Interviewer: The target is a peptidyl-prolyl cis-trans isomerase: MSQPIAADSSVLFHFAIKLEDGSVADSTALQGKPARLRMGDGSLTSSFEQCLLGLREGESKSFTLAPEEAFGLSNPDNIYHLDRAKFGADVEPKVGTIILFDQPNGSELPGIIRAVAGMSVTVDFNHPLAGHTVTFEVEILGVDDEEAVH

The starting design is a 73-residue minibinder: RLDPERILIIEELIKDADDVEAYYDEDLDIYAIKLRRNGNTYWFLFYKDGTYSAYVKDDDGKFRVALLFFEVQ

Predicted structure:
Amino acid sequence: MSQPIAADSSVLFHFAIKLEDGSVADSTALQGKPARLRMGDGSLTSSFEQCLLGLREGESKSFTLAPEEAFGLSNPDNIYHLDRAKFGADVEPKVGTIILFDQPNGSELPGIIRAVAGMSVTVDFNHPLAGHTVTFEVEILGVDDEEAVH
Amino acid sequence: RLDPERILIIEELIKDADDVEAYYDEDLDIYAIKLRRNGNTYWFLFYKDGTYSAYVKDDDGKFRVALLFFEVQ
């Protein structure tokens, strides 16, 4: 009988994070190997960890998380509307593209192009998934299996 | 401000990284750590609500986002 995942378990699993339109934002399939999580180590927020509690080796589950439970709300103050002319001839702003932006303090920050509408380009500096409901899909491969080996 | 338990994997990456640079953007309220490791450039961005993300630029100049950053095996 496999052990259920507890608050201090070591978990080996596959996962995917999917957006509302079904697109995959991240997954272990893209990495080609499973992930190992120590429950409580800060890799996941408590909402994501709550999804895993009680699951056993061999179980697969899917969870829908509202933005407040996932990657937070979008802050509209971190969304900028820039003139297309500011992007230079060798930069093509396309929706979904990550572009580095020079900041007044001389540093660079990546921003995501969210919209191009005529001469207006919308750039988002929030968390990439802020404001999104996500689907967290998991397949549990092992629970506390490394404790027996040590 | 940062929760060490929430950034353990990032601390491990910093240990072996080159060109580590940390800065705070007051307008966006984002704390950023930029580093190079194994031919990649990383931007770890820490947001006001305690979440974080990573942008990764490879040697070819292509970007991707790492949302749940686990190292396995």
């Amino acid at each position: 009988m496999s052990q259920p995942i507890a608050a201090d378990s070591s978990v080996l699993f596959h996962f995917a994070i999917k957006l509302e339109d079904g697109s995959v934002a991240d997954s272990t399939a893209l990495q080609g190997k499973p992930a190992r999580l120590r429950m409580g180590d800060g890799s996941l927020t408590s909402s994501f960890e709550q999804c895993l509690l009680g699951l056993r080796e061999g179980e697969s589950k899917s969870f829908t998380l509202a933005p407040e439970e996932a990657f937070g709300l979008s802050n509209p103050d971190n969304i900028y509307h820039l003139d297309r002319a500011k992007f230079g001839a060798d930069v093509e702003p396309k929706v979904g593209t990550i572009i580095l932006f020079d900041q007044p303090n001389g540093s660079e920050l990546p921003g995501i192009i969210r919209a191009v509408a005529g001469m207006s380009v919308t750039v988002d500096f929030n968390h990439p998934l802020a404001g999104h409901t996500v689907t967290f899909e998991v397949e549990i491969l092992g629970v506390d299996d490394e404790e027996a080996v040590h | 401000r940062l929760d060490p338990e929430r950034i353990l994997i990032i601390e491990e990456l910093i240990k072996d990284a080159d060109d580590v640079e940390a800065y705070y953007d007051e307008d966006l309220d984002i704390y950023a750590i930029k580093l190079r490791r194994n031919g990649n450039t990383y931007w770890f961005l820490f947001y006001k609500d305690g979440t974080y993300s990573a942008y990764v630029k490879d040697d070819d100049g292509k970007f991707r986002v790492a949302l749940l950053f686990f190292e396995v095996q």

Where do they meet?

Designer: The binder's sheet covers target I98, L100, L109, P110 and the loop from F125 to L129, while its tail reaches a hydrophobic pocket around target F15, L44 and F71. All structures and binding changes here are computed predictions, not laboratory measurements.

Interviewer: Call the best design so far the parent. Which is predicted to bind more tightly, the parent or a candidate with W43M and Y55F?

Designer: In the binder's sheet, W43 touches target L100 and P110, and Y55 touches target I98, P110, I112 and P128. The parent is predicted to bind more tightly. M43 trades target L100 for E108, and F55 loses target I112. Thinner hydrophobic coverage may be responsible, though neither mutation is isolated.

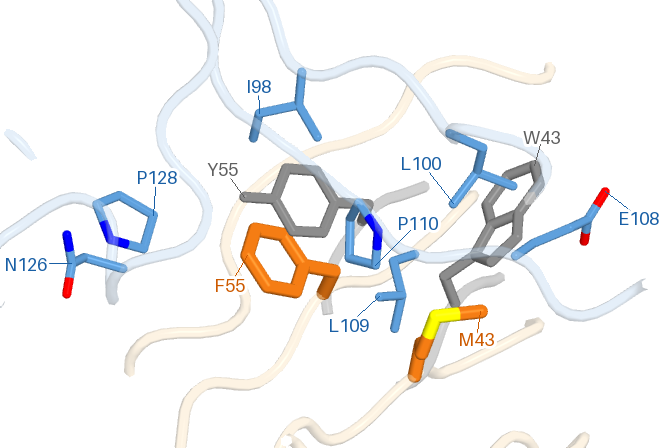
W43M and Y55F near target I98, L100 and P110, with old side chains gray, new ones orange and target residues blue. Throughout, dashed lines are the polar contacts of just the one model drawn; the description keeps to bonds found in a majority of the models.

Interviewer: Does E5Y with L45A improve modelled binding?

Designer: Binder loop residue E5 has no stable contact, while L45, on strand 3, rests on target P110. No, the prediction is a regression. Y5 finds no partner, and A45 only grazes target L109, so alanine is probably too short to fill the space.

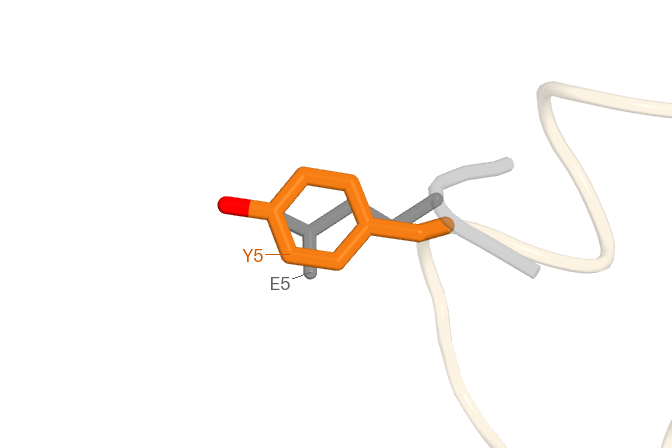
E5Y, with the old binder laid onto the new pose and no target residue close enough to draw.

Interviewer: E5Y with Y24L: keep or toss?

Designer: Binder E5 is unengaged, and Y24, on strand 1, just brushes target N105. Either, as predicted binding is unaffected, so the parent stays. Y5 skims target G40 to G42, and L24 has no lasting contact. Both positions seem peripheral.

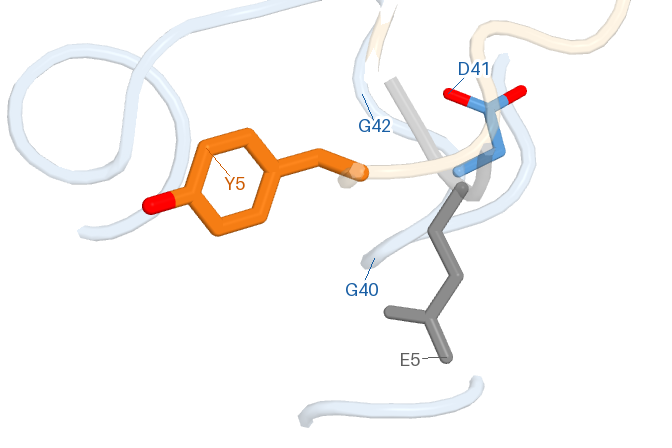
E5Y beside target G40, D41 and G42.

Interviewer: Tell me whether A66R is expected to improve affinity.

Designer: Binder A66, on strand 5, hardly reaches target D26. Yes, predicted affinity improves, and this candidate becomes the parent. R66 lies against target Q31. Its length probably helps it reach this polar edge, and its positive charge may suit the nearby target D26.

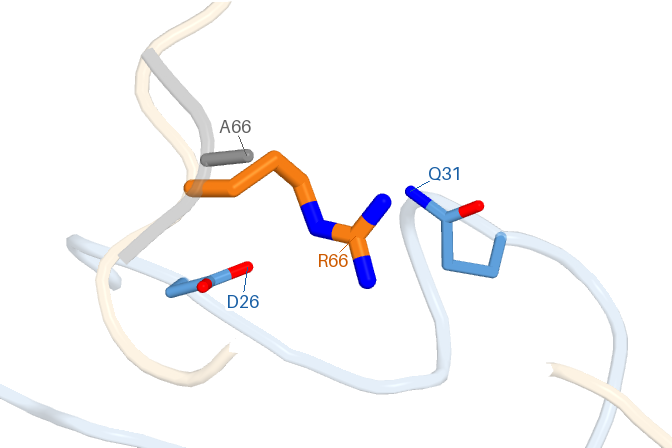
A66R with target D26 and Q31.

Interviewer: Following L8H and L45N, how does the binder compare with the parent?

Designer: Binder L8, in the helix, grazes target D41, and L45 sits against target L109 and P110. It is predicted to bind worse. H8 has no steady partner, and N45 keeps only faint contact with that target pair. A polar amide seems a poor match for their nonpolar surface.

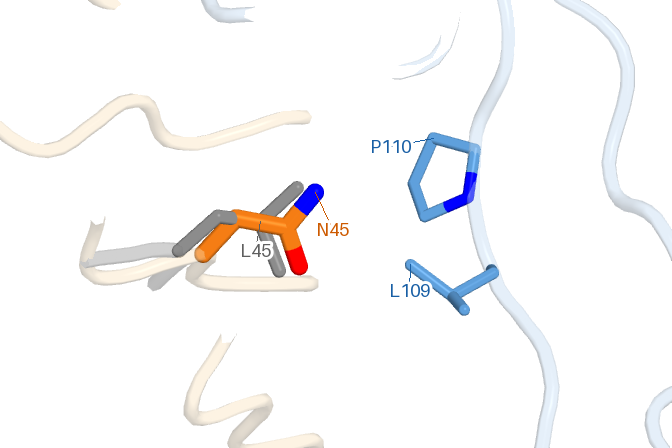
L45N opposite target L109 and P110.

Interviewer: Compare a candidate carrying Y47S and L68P with the parent. Which is expected to bind more tightly?

Designer: Binder Y47, on strand 3, meets target N126 and H127, and tail residue L68 nestles among target F15, I17, L44 and F71. The parent, by a wide predicted margin. The candidate has no reliable placement, so its contacts can't be read. Plausibly, serine removes a broad packing surface, while proline restricts the tail and fills the pocket poorly.

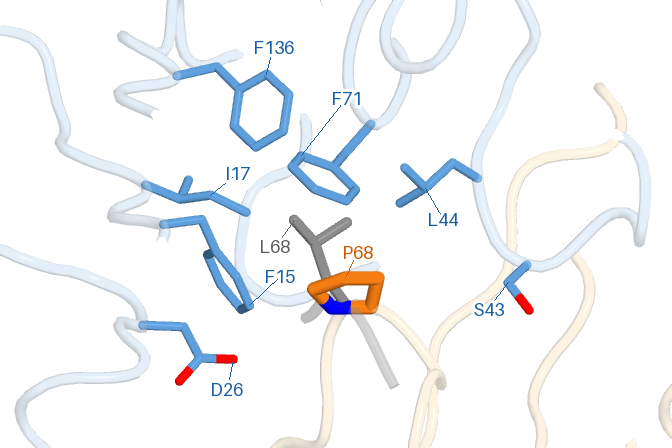
L68P with target F15, I17, L44 and F71.

Interviewer: Is L45E with F69A an improvement?

Designer: Binder L45 covers target L109 and P110, and F69, in the tail, brushes target S43. No, it is a large predicted regression. E45 still meets both partners, while A69 has no stable contact. Burying a carboxylate against nonpolar groups is probably costly even when it fits, though losing the phenylalanine may contribute.

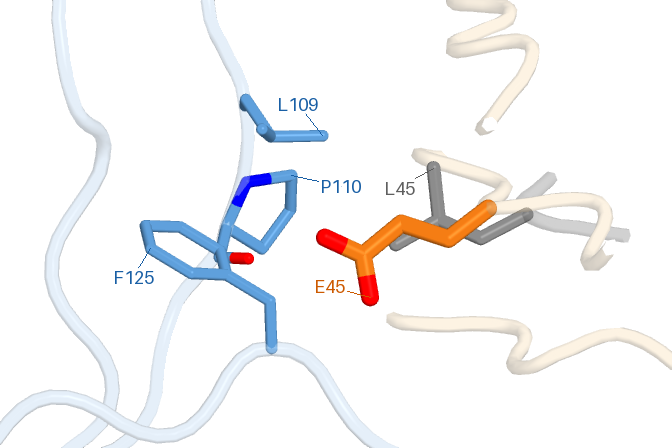
L45E with target L109, P110 and F125.

Interviewer: E12H with L45R: keep or toss?

Designer: Binder E12, in the helix, scarcely touches target R38, and L45 again starts on target L109 and P110. Toss, because predicted binding worsens sharply. No trustworthy pose emerges. I suspect the long, charged arginine, since every candidate replacing L45 fares worse, although each carries a second mutation.

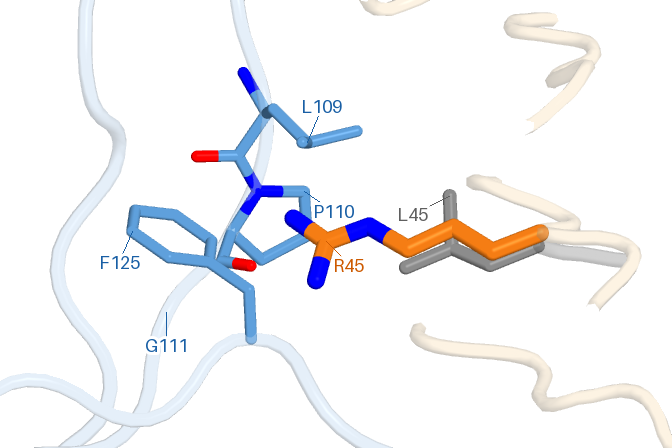
L45R laid onto the parent's pose, near target L109, P110 and F125.

Interviewer: Do S53A and L67F improve computed affinity?

Designer: Binder S53, on strand 4, touches target H127 and P128, and L67, in the tail, touches target A25, D26, F71, P128 and L129. Yes, predicted affinity improves, and both carry forward. A53 retains its partners, while F67 adds target H127 and keeps the backbone hydrogen bond to target D26. Removing a hydroxyl and adding a ring may make a snugger nonpolar fit, but I can't divide the credit.

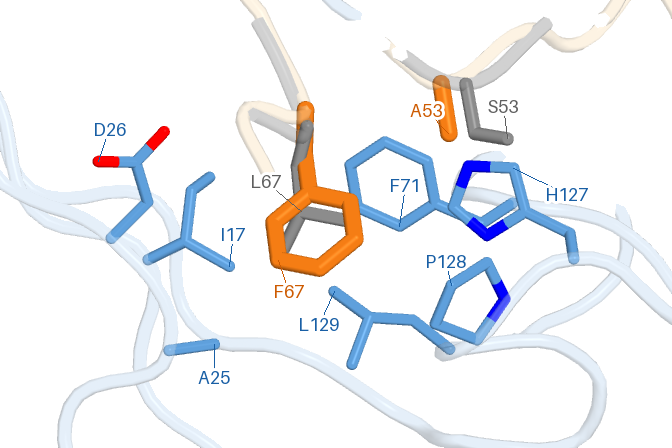
S53A and L67F with target D26, F71, H127 and P128.

Interviewer: After T51F, how does modelled binding compare?

Designer: Binder T51, on strand 4, leans on target F71. Predicted binding is comparable, so threonine stays. F51 also reaches target T45, A70 and G72, but the extra contact brings no evident benefit.

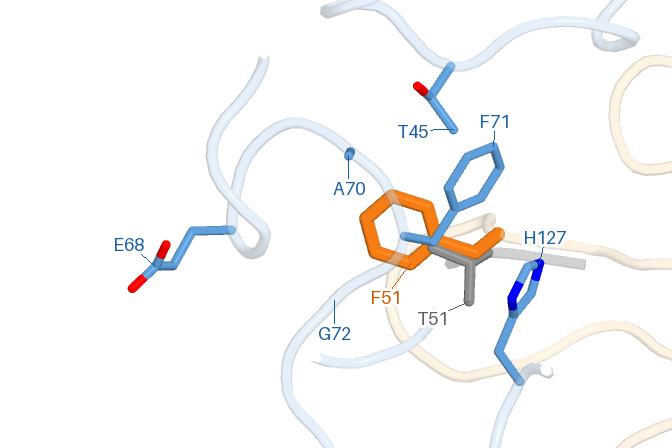
T51F near target T45, A70, F71 and G72.

Interviewer: Which has the tighter predicted binding, the parent or a candidate with I30Y and R66N?

Designer: Binder I30, on strand 2, skims target F125, and R66 rests on target Q31. Neither: they are predicted to be equivalent, and the parent stays. Y30 gains target L109, while N66 has no steady contact. A gain and a loss may cancel.

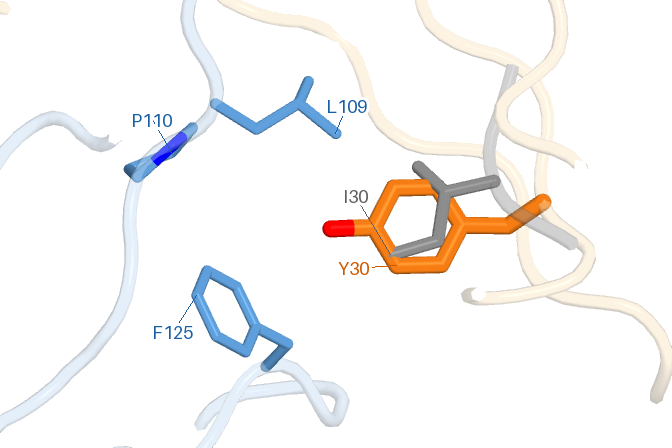
I30Y beside target L109, P110 and F125.

Interviewer: Does D25V with Y55F represent an improvement?

Designer: Binder D25, on strand 1, lightly touches target Q103 and L109, and Y55 covers target I98, P110 and P128. Yes, a predicted improvement, giving a new parent. V25 settles against target L109, and F55 keeps the same partners. Valine plausibly suits that leucine better than a charged aspartate does. Y55F also appears in the losing W43M candidate, so its own effect is uncertain.

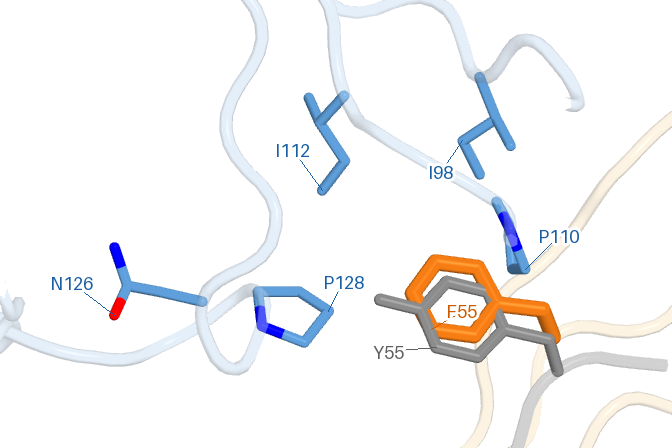
Y55F with target I98, P110 and P128.

Interviewer: F55Y with F63D: keep or toss?

Designer: Binder F55 lies on target I98, P110 and P128, and F63, on strand 5, covers target I98 and L100. Toss, as modelled binding is far worse. Y55 loses target P128, and D63 merely grazes target I98. Earlier parents tolerate Y55, so the likelier cause is replacing a ring with a charge over a hydrophobic patch.

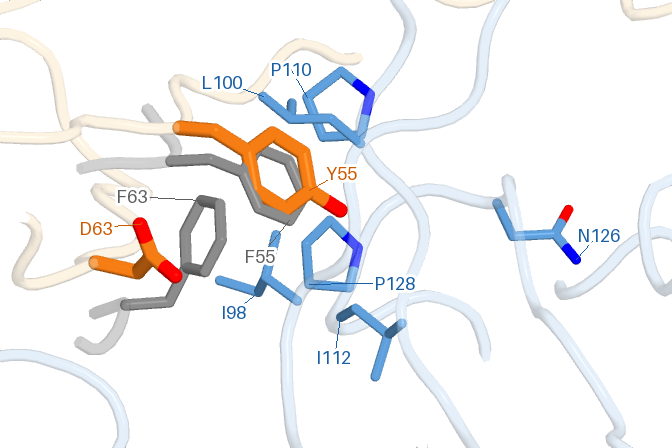
F55Y and F63D near target I98, L100, P110 and P128.

Interviewer: Tell me whether Y47H with F67N is expected to improve affinity.

Designer: Binder Y47 meets target N126 and H127, and F67 contacts target A25, F71 and H127 to L129. No, predicted affinity drops. The pose shifts, with H47 hydrogen bonding to target N78 and the backbone of target F125, while N67 makes only glancing contacts. The new bonds apparently don't repay the lost packing.

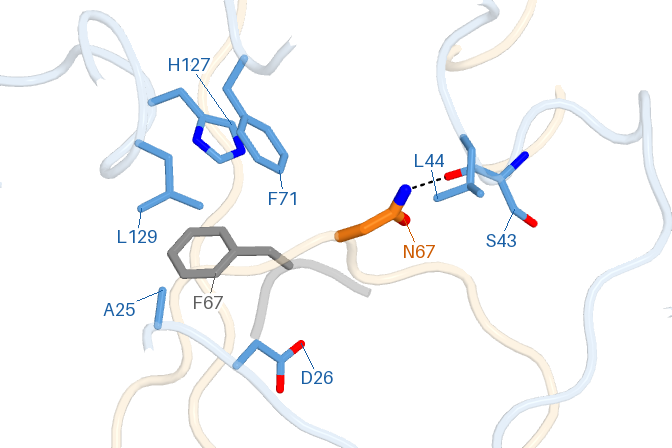
F67N among target D26, F71, H127 and L129.

Interviewer: Following L28I and F70Q, how does the binder compare?

Designer: Binder loop residue L28 touches target N78, Y80 and F125, while F70, in the tail, by now only brushes target S43. It is predicted to bind better, and both mutations are kept. I28 exchanges target Y80 for L109. Q70 rests on target A35, hydrogen bonds through its backbone to target Q31 and K33, and also bonds to the backbone of target R36. These bonds may secure the tail, though either mutation could drive the gain.

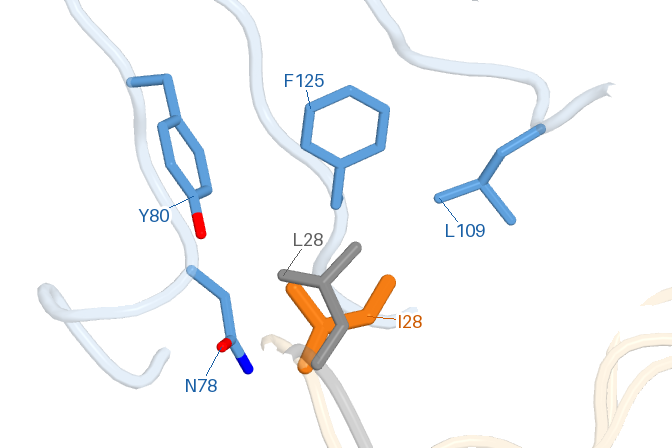
L28I with target N78, Y80, L109 and F125.

Interviewer: Compare I28L plus R64S with the parent. Which is expected to bind more tightly?

Designer: Binder I28 touches target N78, L109 and F125, and R64, on strand 5, has no stable partner. The prediction favors the parent. L28 returns from target L109 to Y80, and S64 remains unengaged. That suggests isoleucine's branching fits better here, although an indirect effect of losing the arginine is possible.

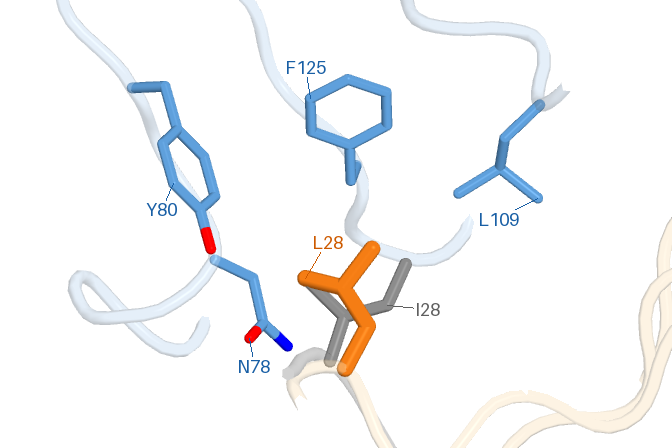
I28L with target N78, Y80, L109 and F125.

Interviewer: Is K57R with F67I an improvement?

Designer: Binder K57, on strand 4, grazes target L100, and F67 contacts target A25, D26, F71 and H127 to L129. No, predicted binding is neither better nor worse, so the parent stands. R57 remains marginal. I67 loses target A25 and P128 but gains target I17 and preserves the backbone bond to target D26. Hydrophobic bulk may matter more here than an aromatic ring.

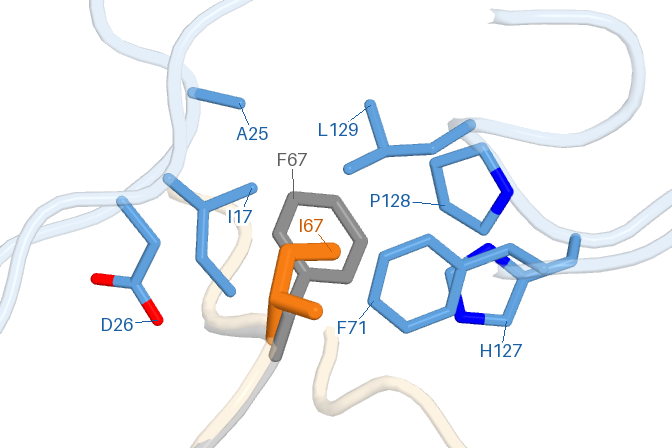
F67I among target I17, D26, F71, H127 and L129.

Interviewer: F67S with Q70W: keep or toss?

Designer: Binder F67 has those same contacts, and Q70 hydrogen bonds to target Q31, K33 and R36. Toss, since predicted binding worsens. S67 retains only target F71 and L129, W70 finds no steady partner, and binder L68 loses its backbone bond to target D26. Together, the mutations probably loosen the tail.

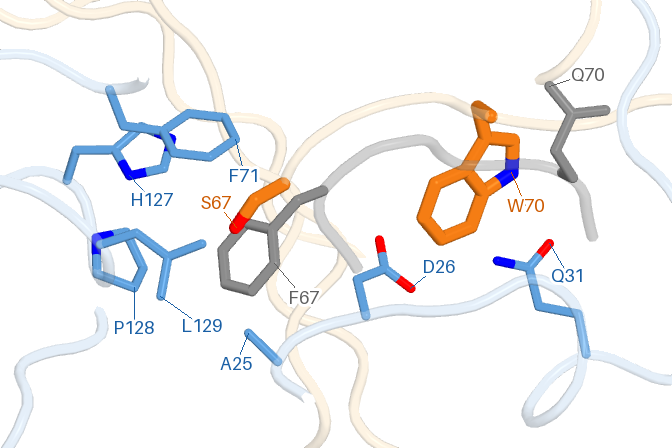
F67S and Q70W near target D26, Q31, F71 and L129.

Interviewer: Which design is best overall?

Designer: The one carrying D25V, L28I, S53A, Y55F, A66R, L67F and F70Q. It is predicted to bind far better than the start, with a confidently modelled interface.

Its sequence is: RLDPERILIIEELIKDADDVEAYYVEDIDIYAIKLRRNGNTYWFLFYKDGTYAAFVKDDDGKFRVRFLFQEVQ

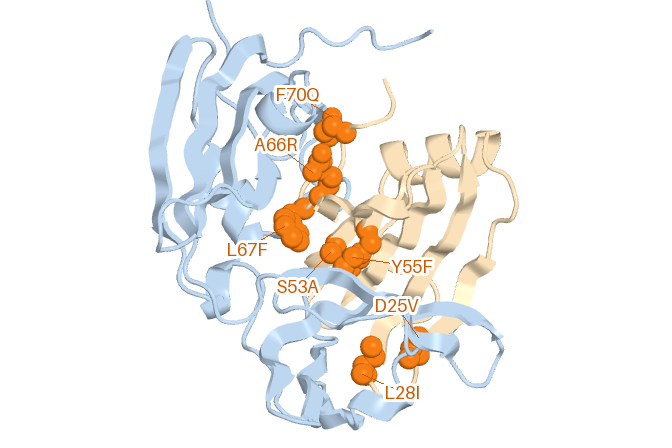
The final complex, with the target pale blue, the binder pale orange and side chains that differ from the start as orange spheres.

Interviewer: What does this target want from a binder?

Designer: The predictions favor a nonpolar sheet face: binder V25, I28 and L45 around target L109, binder W43, F55 and F63 over target I98, L100 and P110, and binder Y47 and a small A53 against the target's H127 loop. Toward the tail, they favor a long arginine at binder position 66, a bulky hydrophobic residue at 67, leucine at 68 in the pocket, and a hydrogen-bonding glutamine at 70.

They disfavor charged, polar or tiny side chains at binder position 45, aspartate at 63, small polar residues at 67 and proline at 68. Most of these mutations come in pairs, so apart from the gain with A66R, the preferences at individual positions remain inferences.